# Fitting a nanobody to an acidic site on a tail assembly chaperone

How does a binder hold a surface that mixes oily side chains with many negative charges? The site on this tail assembly chaperone is made of helices and loops that display leucine, isoleucine and phenylalanine among glutamates and aspartates. A partner has to cover the nonpolar groups while leaving the charged and polar ones access to water or to hydrogen bonds.

The target sequence is: MSTPHRITSASDPKNKVAIEFTSEDENGVESVHTFTVRKWHYRSKAVVRAAQKWIKEQKALVGKPEDEGGREDPPTELELMVYSIRQLVGNEMADLVDDLSIGEQFEIWQTWNGNAPVTEGES

The starting design is a nanobody of 118 residues: QVKLEESGGGLVQAGGSLRLSCAASGRTDRIHSMGWFRQTPGKERELVAAITLSSGRTHYADSVKGRFTISRDNAKSTVYLQMNSLKPEDTAVYYCAAKRRRENRFYWGPGTQVTVSS

The two are predicted to dock like this:
Amino acid sequence: MSTPHRITSASDPKNKVAIEFTSEDENGVESVHTFTVRKWHYRSKAVVRAAQKWIKEQKALVGKPEDEGGREDPPTELELMVYSIRQLVGNEMADLVDDLSIGEQFEIWQTWNGNAPVTEGES
Amino acid sequence: QVKLEESGGGLVQAGGSLRLSCAASGRTDRIHSMGWFRQTPGKERELVAAITLSSGRTHYADSVKGRFTISRDNAKSTVYLQMNSLKPEDTAVYYCAAKRRRENRFYWGPGTQVTVSS
Repeated sequence: MSTPHRITSASDPKNKVAIEFTSEDENGVESVHTFTVRKWHYRSKAVVRAAQKWIKEQKALVGKPEDEGGREDPPTELELMVYSIRQLVGNEMADLVDDLSIGEQFEIWQTWNGNAPVTEGES
Repeated sequence: QVKLEESGGGLVQAGGSLRLSCAASGRTDRIHSMGWFRQTPGKERELVAAITLSSGRTHYADSVKGRFTISRDNAKSTVYLQMNSLKPEDTAVYYCAAKRRRENRFYWGPGTQVTVSS
């Protein structure tokens, strides 16, 4: 007698990652922050569609004048990550992550994305 | 826009030292963080070192801790990477990166080659 395989839902805790980081205020006082999101590859279709639309919008700004919001390069994964935190968690958390060093942001990205299959194509 | 220009790359023997520079120009007024990434063919770009310009707080990849030092000269909008005790595995293209406050955008330099011969 065989038991049917239960496919783990995208909202299952196994498909989430908790991310922890430290910020430092102007007086040198450290605060610890935590947020939990679905692992990068378990994002809902709506979230993925919004990210793709945002990427397309940013790519359309390449080569435009700066006073029209133009940029020289397409968006990076780190920019997409901060945008995604703003949508999924909120403005306060996104602003805190945006204030981190490039290195700390990259570590968050690797933690969030690093539970992904090797063939992830965004980087 | 922000423009980044790396210098200081080159060929060096194992155990030697190099100093990379990255000067930012253009709209530098809100550059919050700068750093160095490196990439070898067929591999993903990896963090080397980063610094928060206002506080001087640093971050290093484990593979370079104790050998590499990132520093800043805020008056020149420039960061430096002092690379000591170089190993052949440090061979890569080194990219400078910068991030301005209140813009969710990263700026990258064109990269400078570092080659460490055994």

All structures and affinities described here are computed, and none has been measured. Residues are numbered sequentially along each chain, not by an antibody numbering scheme. Each variant makes one substitution in the best design so far and is compared with that design.

## Contacts with the target's G69–E79 and S101–E107 stretches

What happens with R105Y? The binder's R105, in CDR3, hydrogen-bonds to the backbone of target G69 and G70, although it lies near the positive target R71. Predicted affinity is much lower, and the starting design stays. The variant cannot be placed on the target with confidence, so its contacts are unknown. A rigid tyrosine probably cannot reach this loop and donate hydrogen bonds as a long, flexible arginine does.

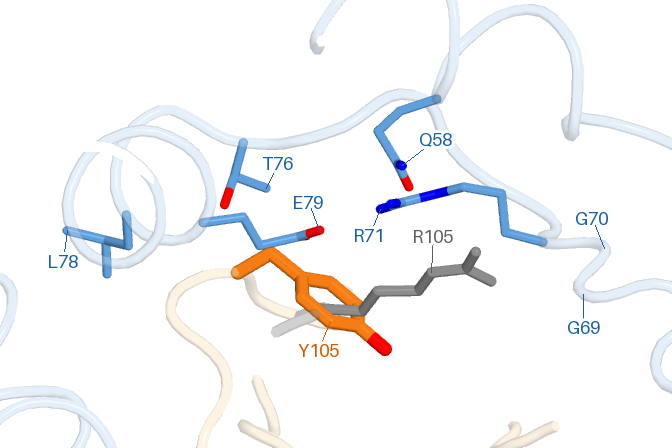
R105Y is laid onto the earlier design's pose near target G69, G70 and R71, with the old side chain in gray, the new one in orange and target residues in blue. In every panel, a dashed line is a polar contact in that particular model; the discussion ignores those that don't recur across predictions.

How does F106Q fare? The binder's F106, also in CDR3, rests against target L78 and I102. Predicted affinity is about the same, and the substitution is not kept. The glutamine still touches target L78, hydrogen-bonds to T76 and Q105, and uses its backbone to bond to E79, while binder S33 stops packing against target I102. The polar contacts seem to make up for the lost nonpolar ones.

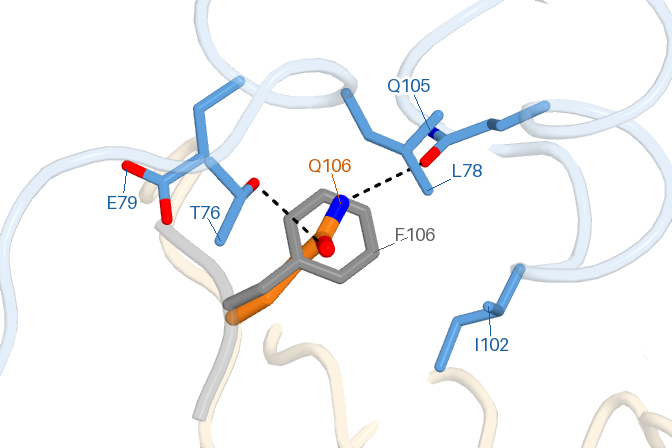
F106Q is shown with target T76, L78, E79, I102 and Q105.

What does S33I do? In CDR1, the binder's S33 sits against target S101 and I102 and hydrogen-bonds to the I102 backbone. This variant has a much lower predicted affinity and is dropped. No reliable binding pose emerges. Isoleucine might seem a natural neighbor for another isoleucine, but it is branched and lacks a hydroxyl, so it probably crowds a close polar contact.

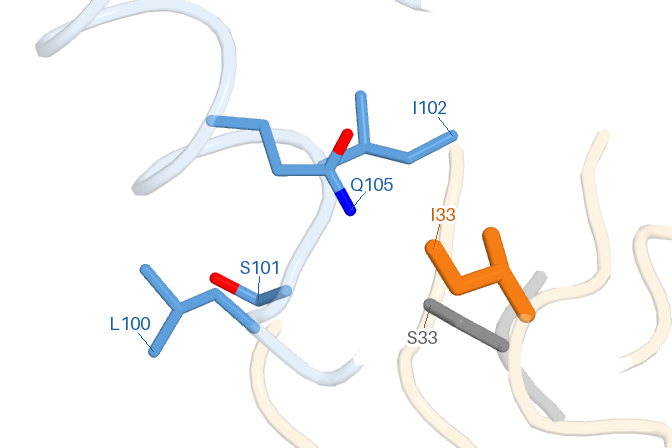
S33I is shown beside target L100, S101, I102 and Q105.

How does F106K compare with the ring that covers target L78 and I102? Predicted affinity is far lower, so phenylalanine stays. The model finds no convincing arrangement for the complex. Although the target is acidic overall, this particular spot is largely nonpolar, and burying lysine's charge here would likely cost much more than burying a neutral glutamine.

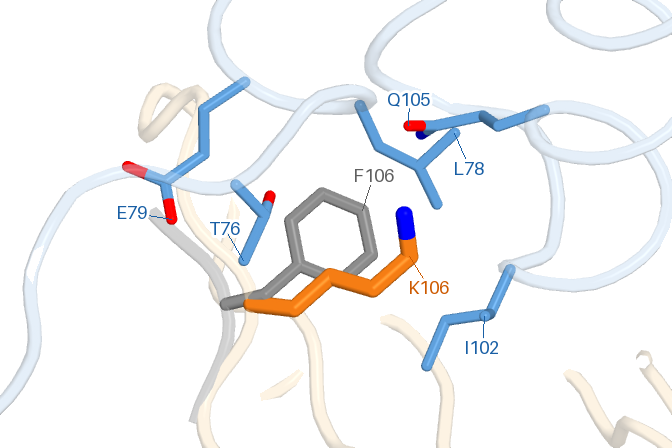
F106K is laid onto the earlier design's pose, with target T76, L78, E79, I102 and Q105.

What follows from H59G? The binder's H59, in CDR2, lies against target G103 and E107 and hydrogen-bonds to E107. Predicted affinity is essentially unchanged, and the starting design remains the best so far. Glycine makes no lasting contact with the target. The histidine's contacts apparently add little, perhaps because water can serve the glutamate about as well.

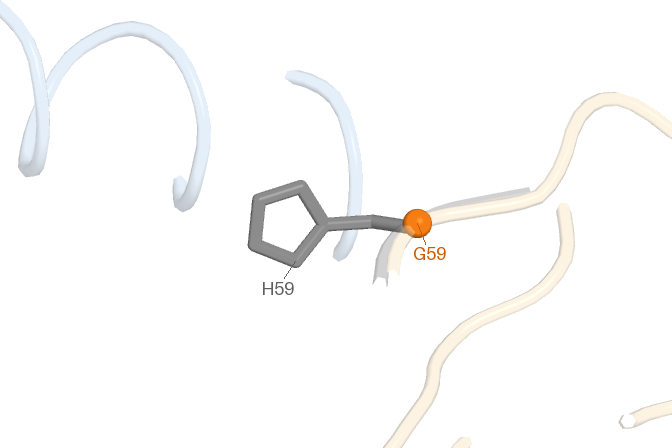
H59G is shown with the old binder laid onto the new pose, and no target residue is near enough to be drawn.

What is the effect of F106A, which removes the binder's ring from target L78 and I102? The result is a lower predicted affinity, and the variant is set aside. Alanine only grazes target E79. Binder S33 also loses its packing against target I102, and binder H59 its hydrogen bond to target E107. Unlike glutamine, alanine offers nothing in exchange for the ring, which suggests that the position needs enough side chain to reach the target.

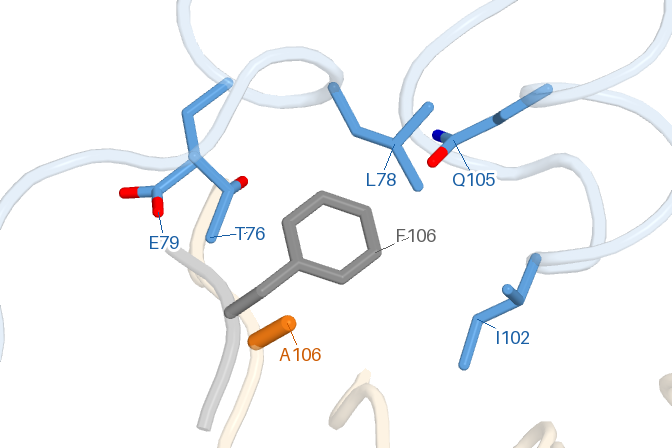
F106A is shown with target T76, L78, E79, I102 and Q105.

And S33F, where the binder's serine meets target S101 and the backbone of I102? Predicted affinity comes out much lower, and serine is retained. As with isoleucine, the pose is too uncertain to interpret. The likely trouble is again a larger side chain, with no hydrogen-bonding group, in a spot where the chains come very close.

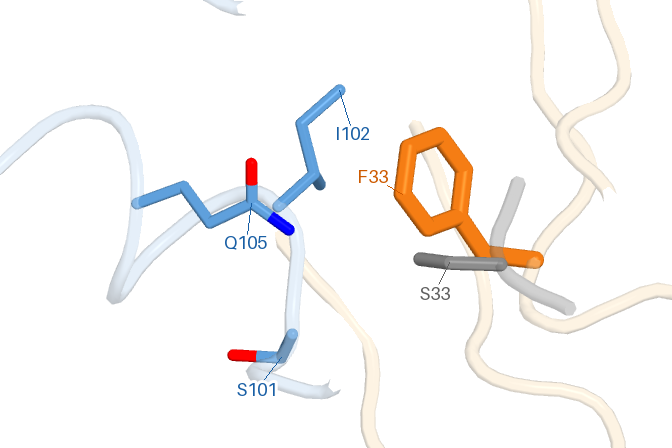
S33F is shown near target S101, I102 and Q105.

## Around the target's E66, E79 and D98

What does H32N change? The binder's H32, in CDR1, only brushes target D99 and L100. Predicted affinity is higher, and this variant becomes the best design so far. The asparagine touches target D98, D99 and L100 just lightly, but contacts appear elsewhere: binder Q1 meets target E66, binder R57 forms a salt bridge with target E104, and binder F106 reaches target T76. The smaller residue may let the whole nanobody settle more closely, though its own contacts do not establish that.

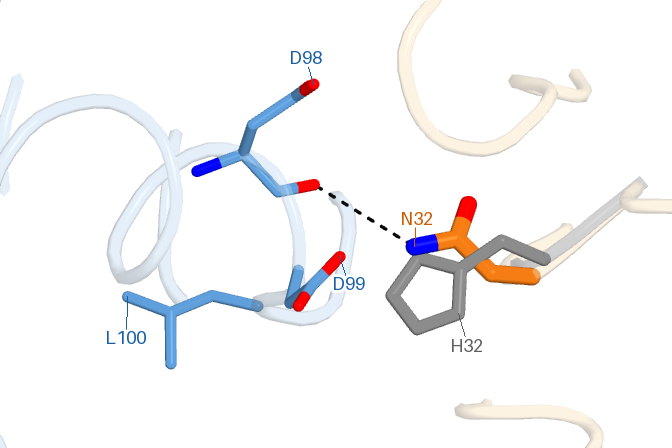
H32N is shown next to target D98, D99 and L100.

Where does N104D lead? In CDR3, the binder's N104 hydrogen-bonds to the backbone of target E79 and nestles against E79 and V82. The variant is lower in predicted affinity and is not carried forward. The aspartate forms a salt bridge with target R86, but it also lies near the negative target D98. Binder R105 gains a backbone hydrogen bond to target E79, while binder K99 loses its bond to the target D98 backbone and its contact with Q105, and binder H59 no longer packs against target E107. One new salt bridge probably cannot repay the repulsion and the loss of asparagine's hydrogen-bond donor.

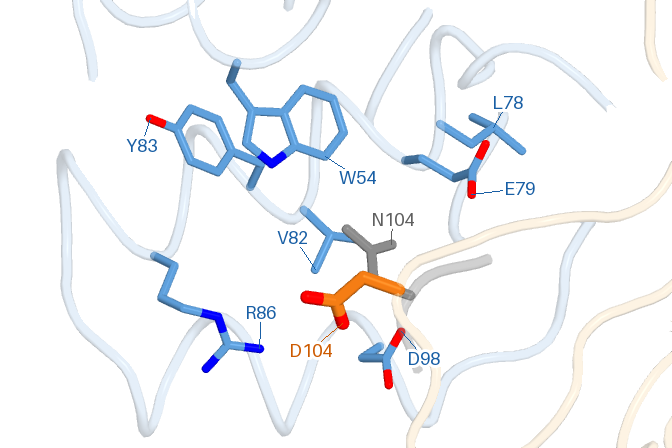
N104D is shown among target L78, E79, V82, R86 and D98.

How does R27N turn out, given that the binder's R27 in CDR1 forms a salt bridge with target E66? There is no appreciable change in predicted affinity, so the H32N design stands. The asparagine has no consistent partner on the target. A salt bridge to a loop may be worth little when both side chains could instead be mobile and surrounded by water.

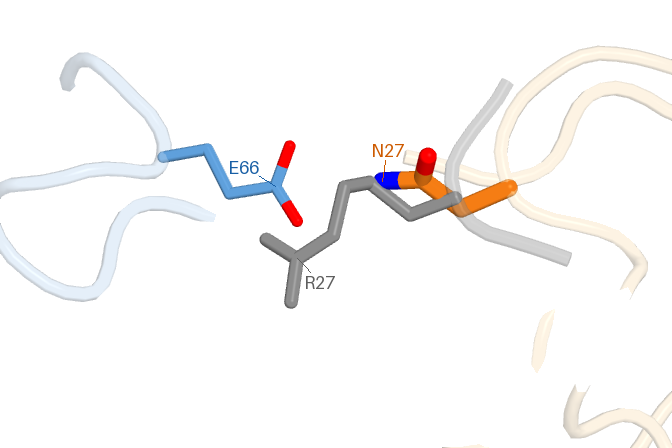
R27N is shown with target E66.

What comes of E103L? The binder's E103, in CDR3, makes only a glancing contact with target D98. The change gives a higher predicted affinity, making H32N+E103L the best design so far. Leucine has no persistent contact with the target, and binder R105 loses its hydrogen bond to the target G69 backbone. The gain therefore probably comes from removing a negative charge near an acidic surface, though an effect on the shape of CDR3 is also possible.

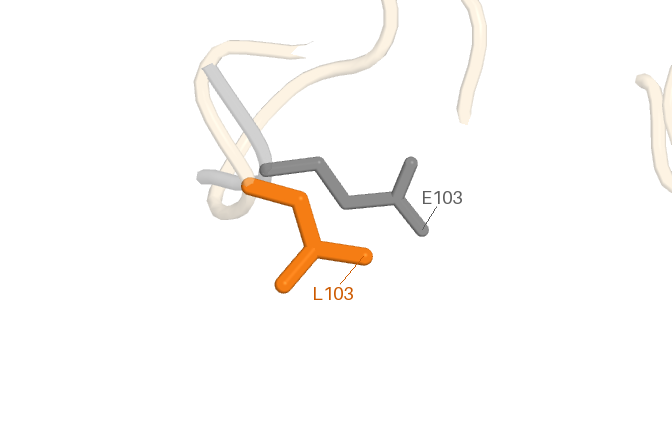
E103L is shown with no target residue close enough to be drawn.

What about T52A, at a binder CDR2 position that just skims target S101? Predicted affinity is higher, and the substitution joins the other two in the best design so far. Alanine skims target S101 in the same way, so the contacts do not explain the gain. A smaller side chain might leave more room for the two surfaces to meet.

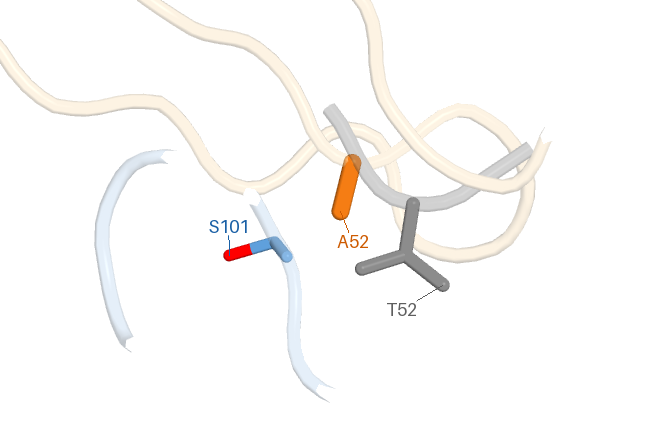
T52A is shown beside target S101.

How does the design respond to Y107N? The binder's Y107, in CDR3, both leans on target E66 and hydrogen-bonds to it. With asparagine the predicted affinity is lower, so tyrosine stays. The new residue does not keep hold of the target, and binder F106 loses touch with target T76. Other changes look helpful: binder R45 pairs with target D73, binder R105 regains its bond to the target G69 backbone, and binder E44 is no longer close to the negative target E77. They seem not to outweigh the tyrosine's reach and broad contact surface.

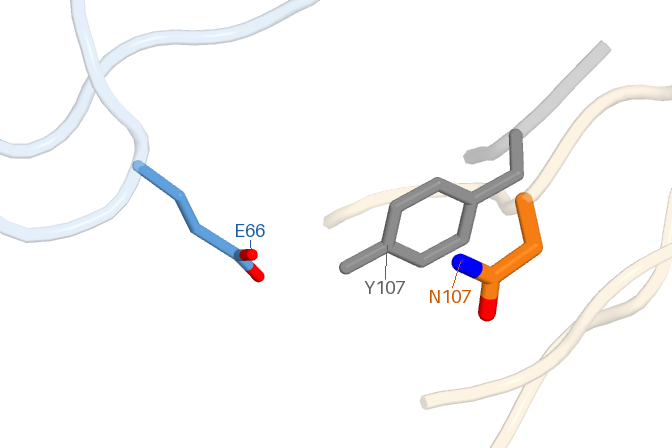
Y107N is shown with target E66.

## Facing the target's I102 and its glycine loop

What happens when S33H puts a polar ring where the binder's serine touches target S101 and bonds to the I102 backbone? Predicted affinity is much lower, and the variant is discarded. It yields no trustworthy pose. Histidine can form hydrogen bonds, so polarity alone does not appear to be enough, and size or bonding geometry is the more likely limit.

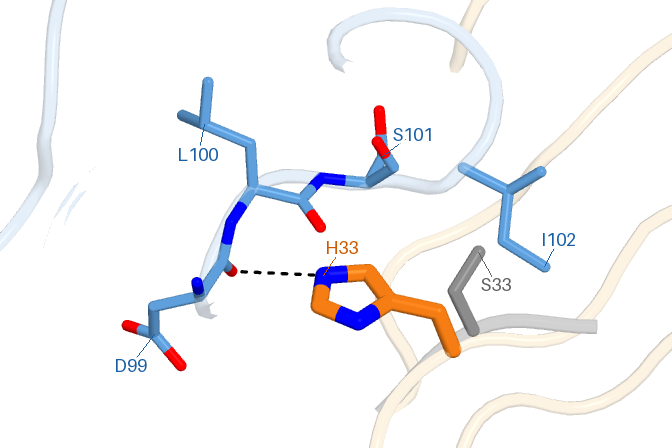
S33H is shown near target D99, L100, S101 and I102.

How does R105N perform? At this stage the binder's R105 hydrogen-bonds to the target G70 backbone and lies along target R71 despite their shared charge. A lower predicted affinity leaves the best design so far unchanged. Asparagine makes only faint contact with target R71 and E79. Binder K99 also loses its salt bridge to target D98, and binder F106 its backbone hydrogen bond to target E79. Taken with the tyrosine result, this suggests that arginine's reach and hydrogen bonding help to position CDR3 and matter more than the nearby like charge.

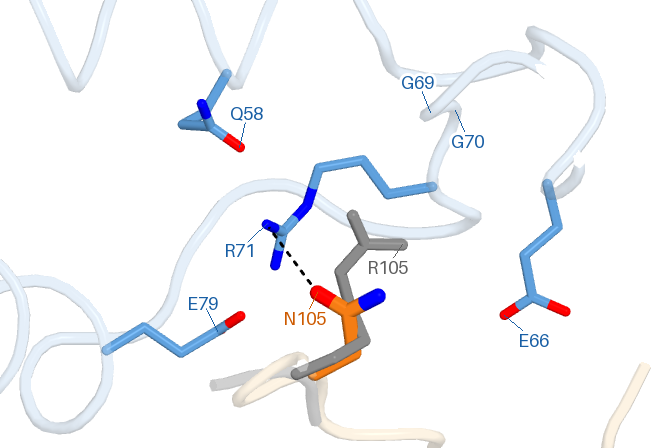
R105N is shown with target E66, G69, G70, R71 and E79.

What does A50R do at the point where the binder's A50, in CDR2, touches target I102? The predicted affinity is far lower, and alanine is kept. The complex cannot be modelled with any certainty. Target E104 and E107 are nearby, but a long, charged side chain probably has no room in a space where a methyl group already meets the isoleucine.

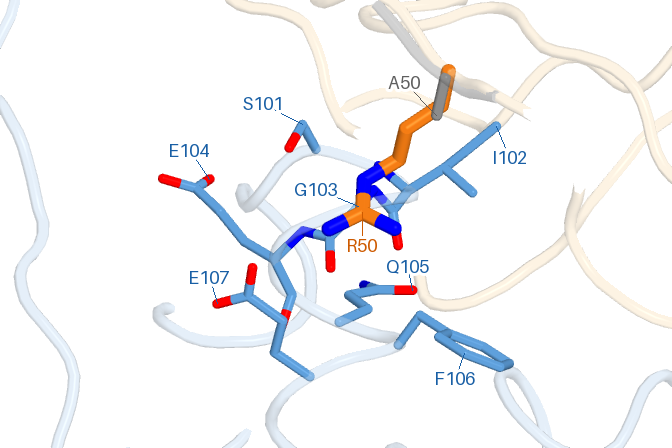
A50R is laid onto the earlier design's pose, beside the target stretch from S101 to E107.

What is the outcome of S33W, in place of the serine's close contact with target S101 and its hydrogen bond to the I102 backbone? Predicted affinity is again much lower, and the substitution is rejected. Once more no dependable pose is found. Isoleucine, phenylalanine, histidine and tryptophan differ in chemistry but are all larger than serine, so crowding is the simplest common explanation.

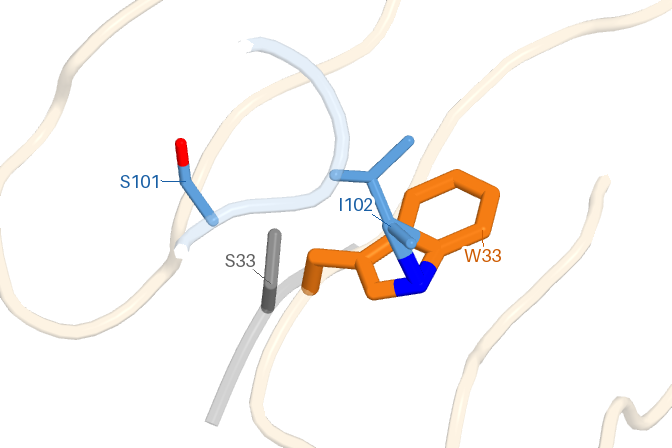
S33W is shown against target S101 and I102.

How does A50S work out, adding a hydroxyl to the binder alanine that rests on target I102? Predicted affinity holds about level, and the substitution is not adopted. Serine keeps the I102 contact and hydrogen-bonds to the target G103 backbone. Binder N104 trades its contacts with target E79 for hydrogen bonds to the L78 backbone and Q105, and binder R105 gains a salt bridge with target E66. The position seems to accept a small side chain of either polarity, with the new bonds bringing no net benefit.

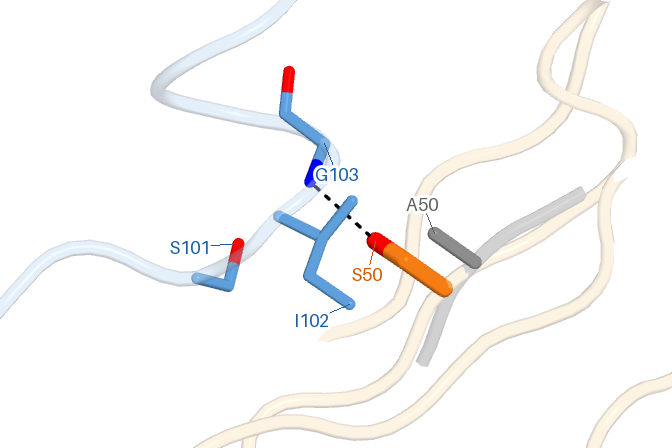
A50S is shown with target S101, I102 and G103.

## The interface as a whole

The best design overall is H32N+T52A+E103L, with a much higher predicted affinity than the starting design and a confidently modelled interface.

Its sequence is: QVKLEESGGGLVQAGGSLRLSCAASGRTDRINSMGWFRQTPGKERELVAAIALSSGRTHYADSVKGRFTISRDNAKSTVYLQMNSLKPEDTAVYYCAAKRRRLNRFYWGPGTQVTVSS

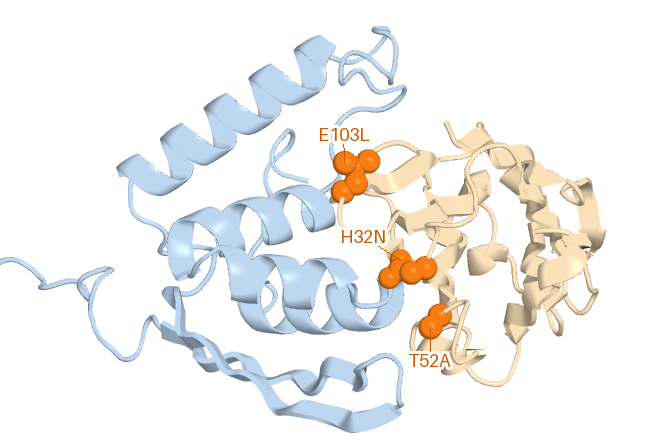
The whole final complex is shown with the target in pale blue, the binder in pale orange and the side chains that differ from the start as orange spheres.

What does this target want from a binder? The predictions favor a close fit around target I102, which is surrounded by binder S33, F37, A50, K99 and F106. Position 33 is best left as serine, and position 50 needs a small residue such as alanine or serine. Position 106 suits a neutral side chain long enough to reach target L78, either phenylalanine or glutamine.

CDR3 appears to carry much of the remaining interface. The predictions favor asparagine at binder 104 for the target E79 backbone, arginine at 105 for the glycine loop, and tyrosine at 107 for target E66. Binder K99 pairs with target D98 in the final model, although it is never varied. The side chains of binder R27 and H59 can each be replaced with little predicted effect.

The predicted gains all come at positions that originally touch the target only lightly: smaller residues at binder 32 and 52, and an uncharged one at 103. The models argue against bulk at binder 33 or 50, lysine or alanine at 106, and negative charge at 103 or 104, close to target D98.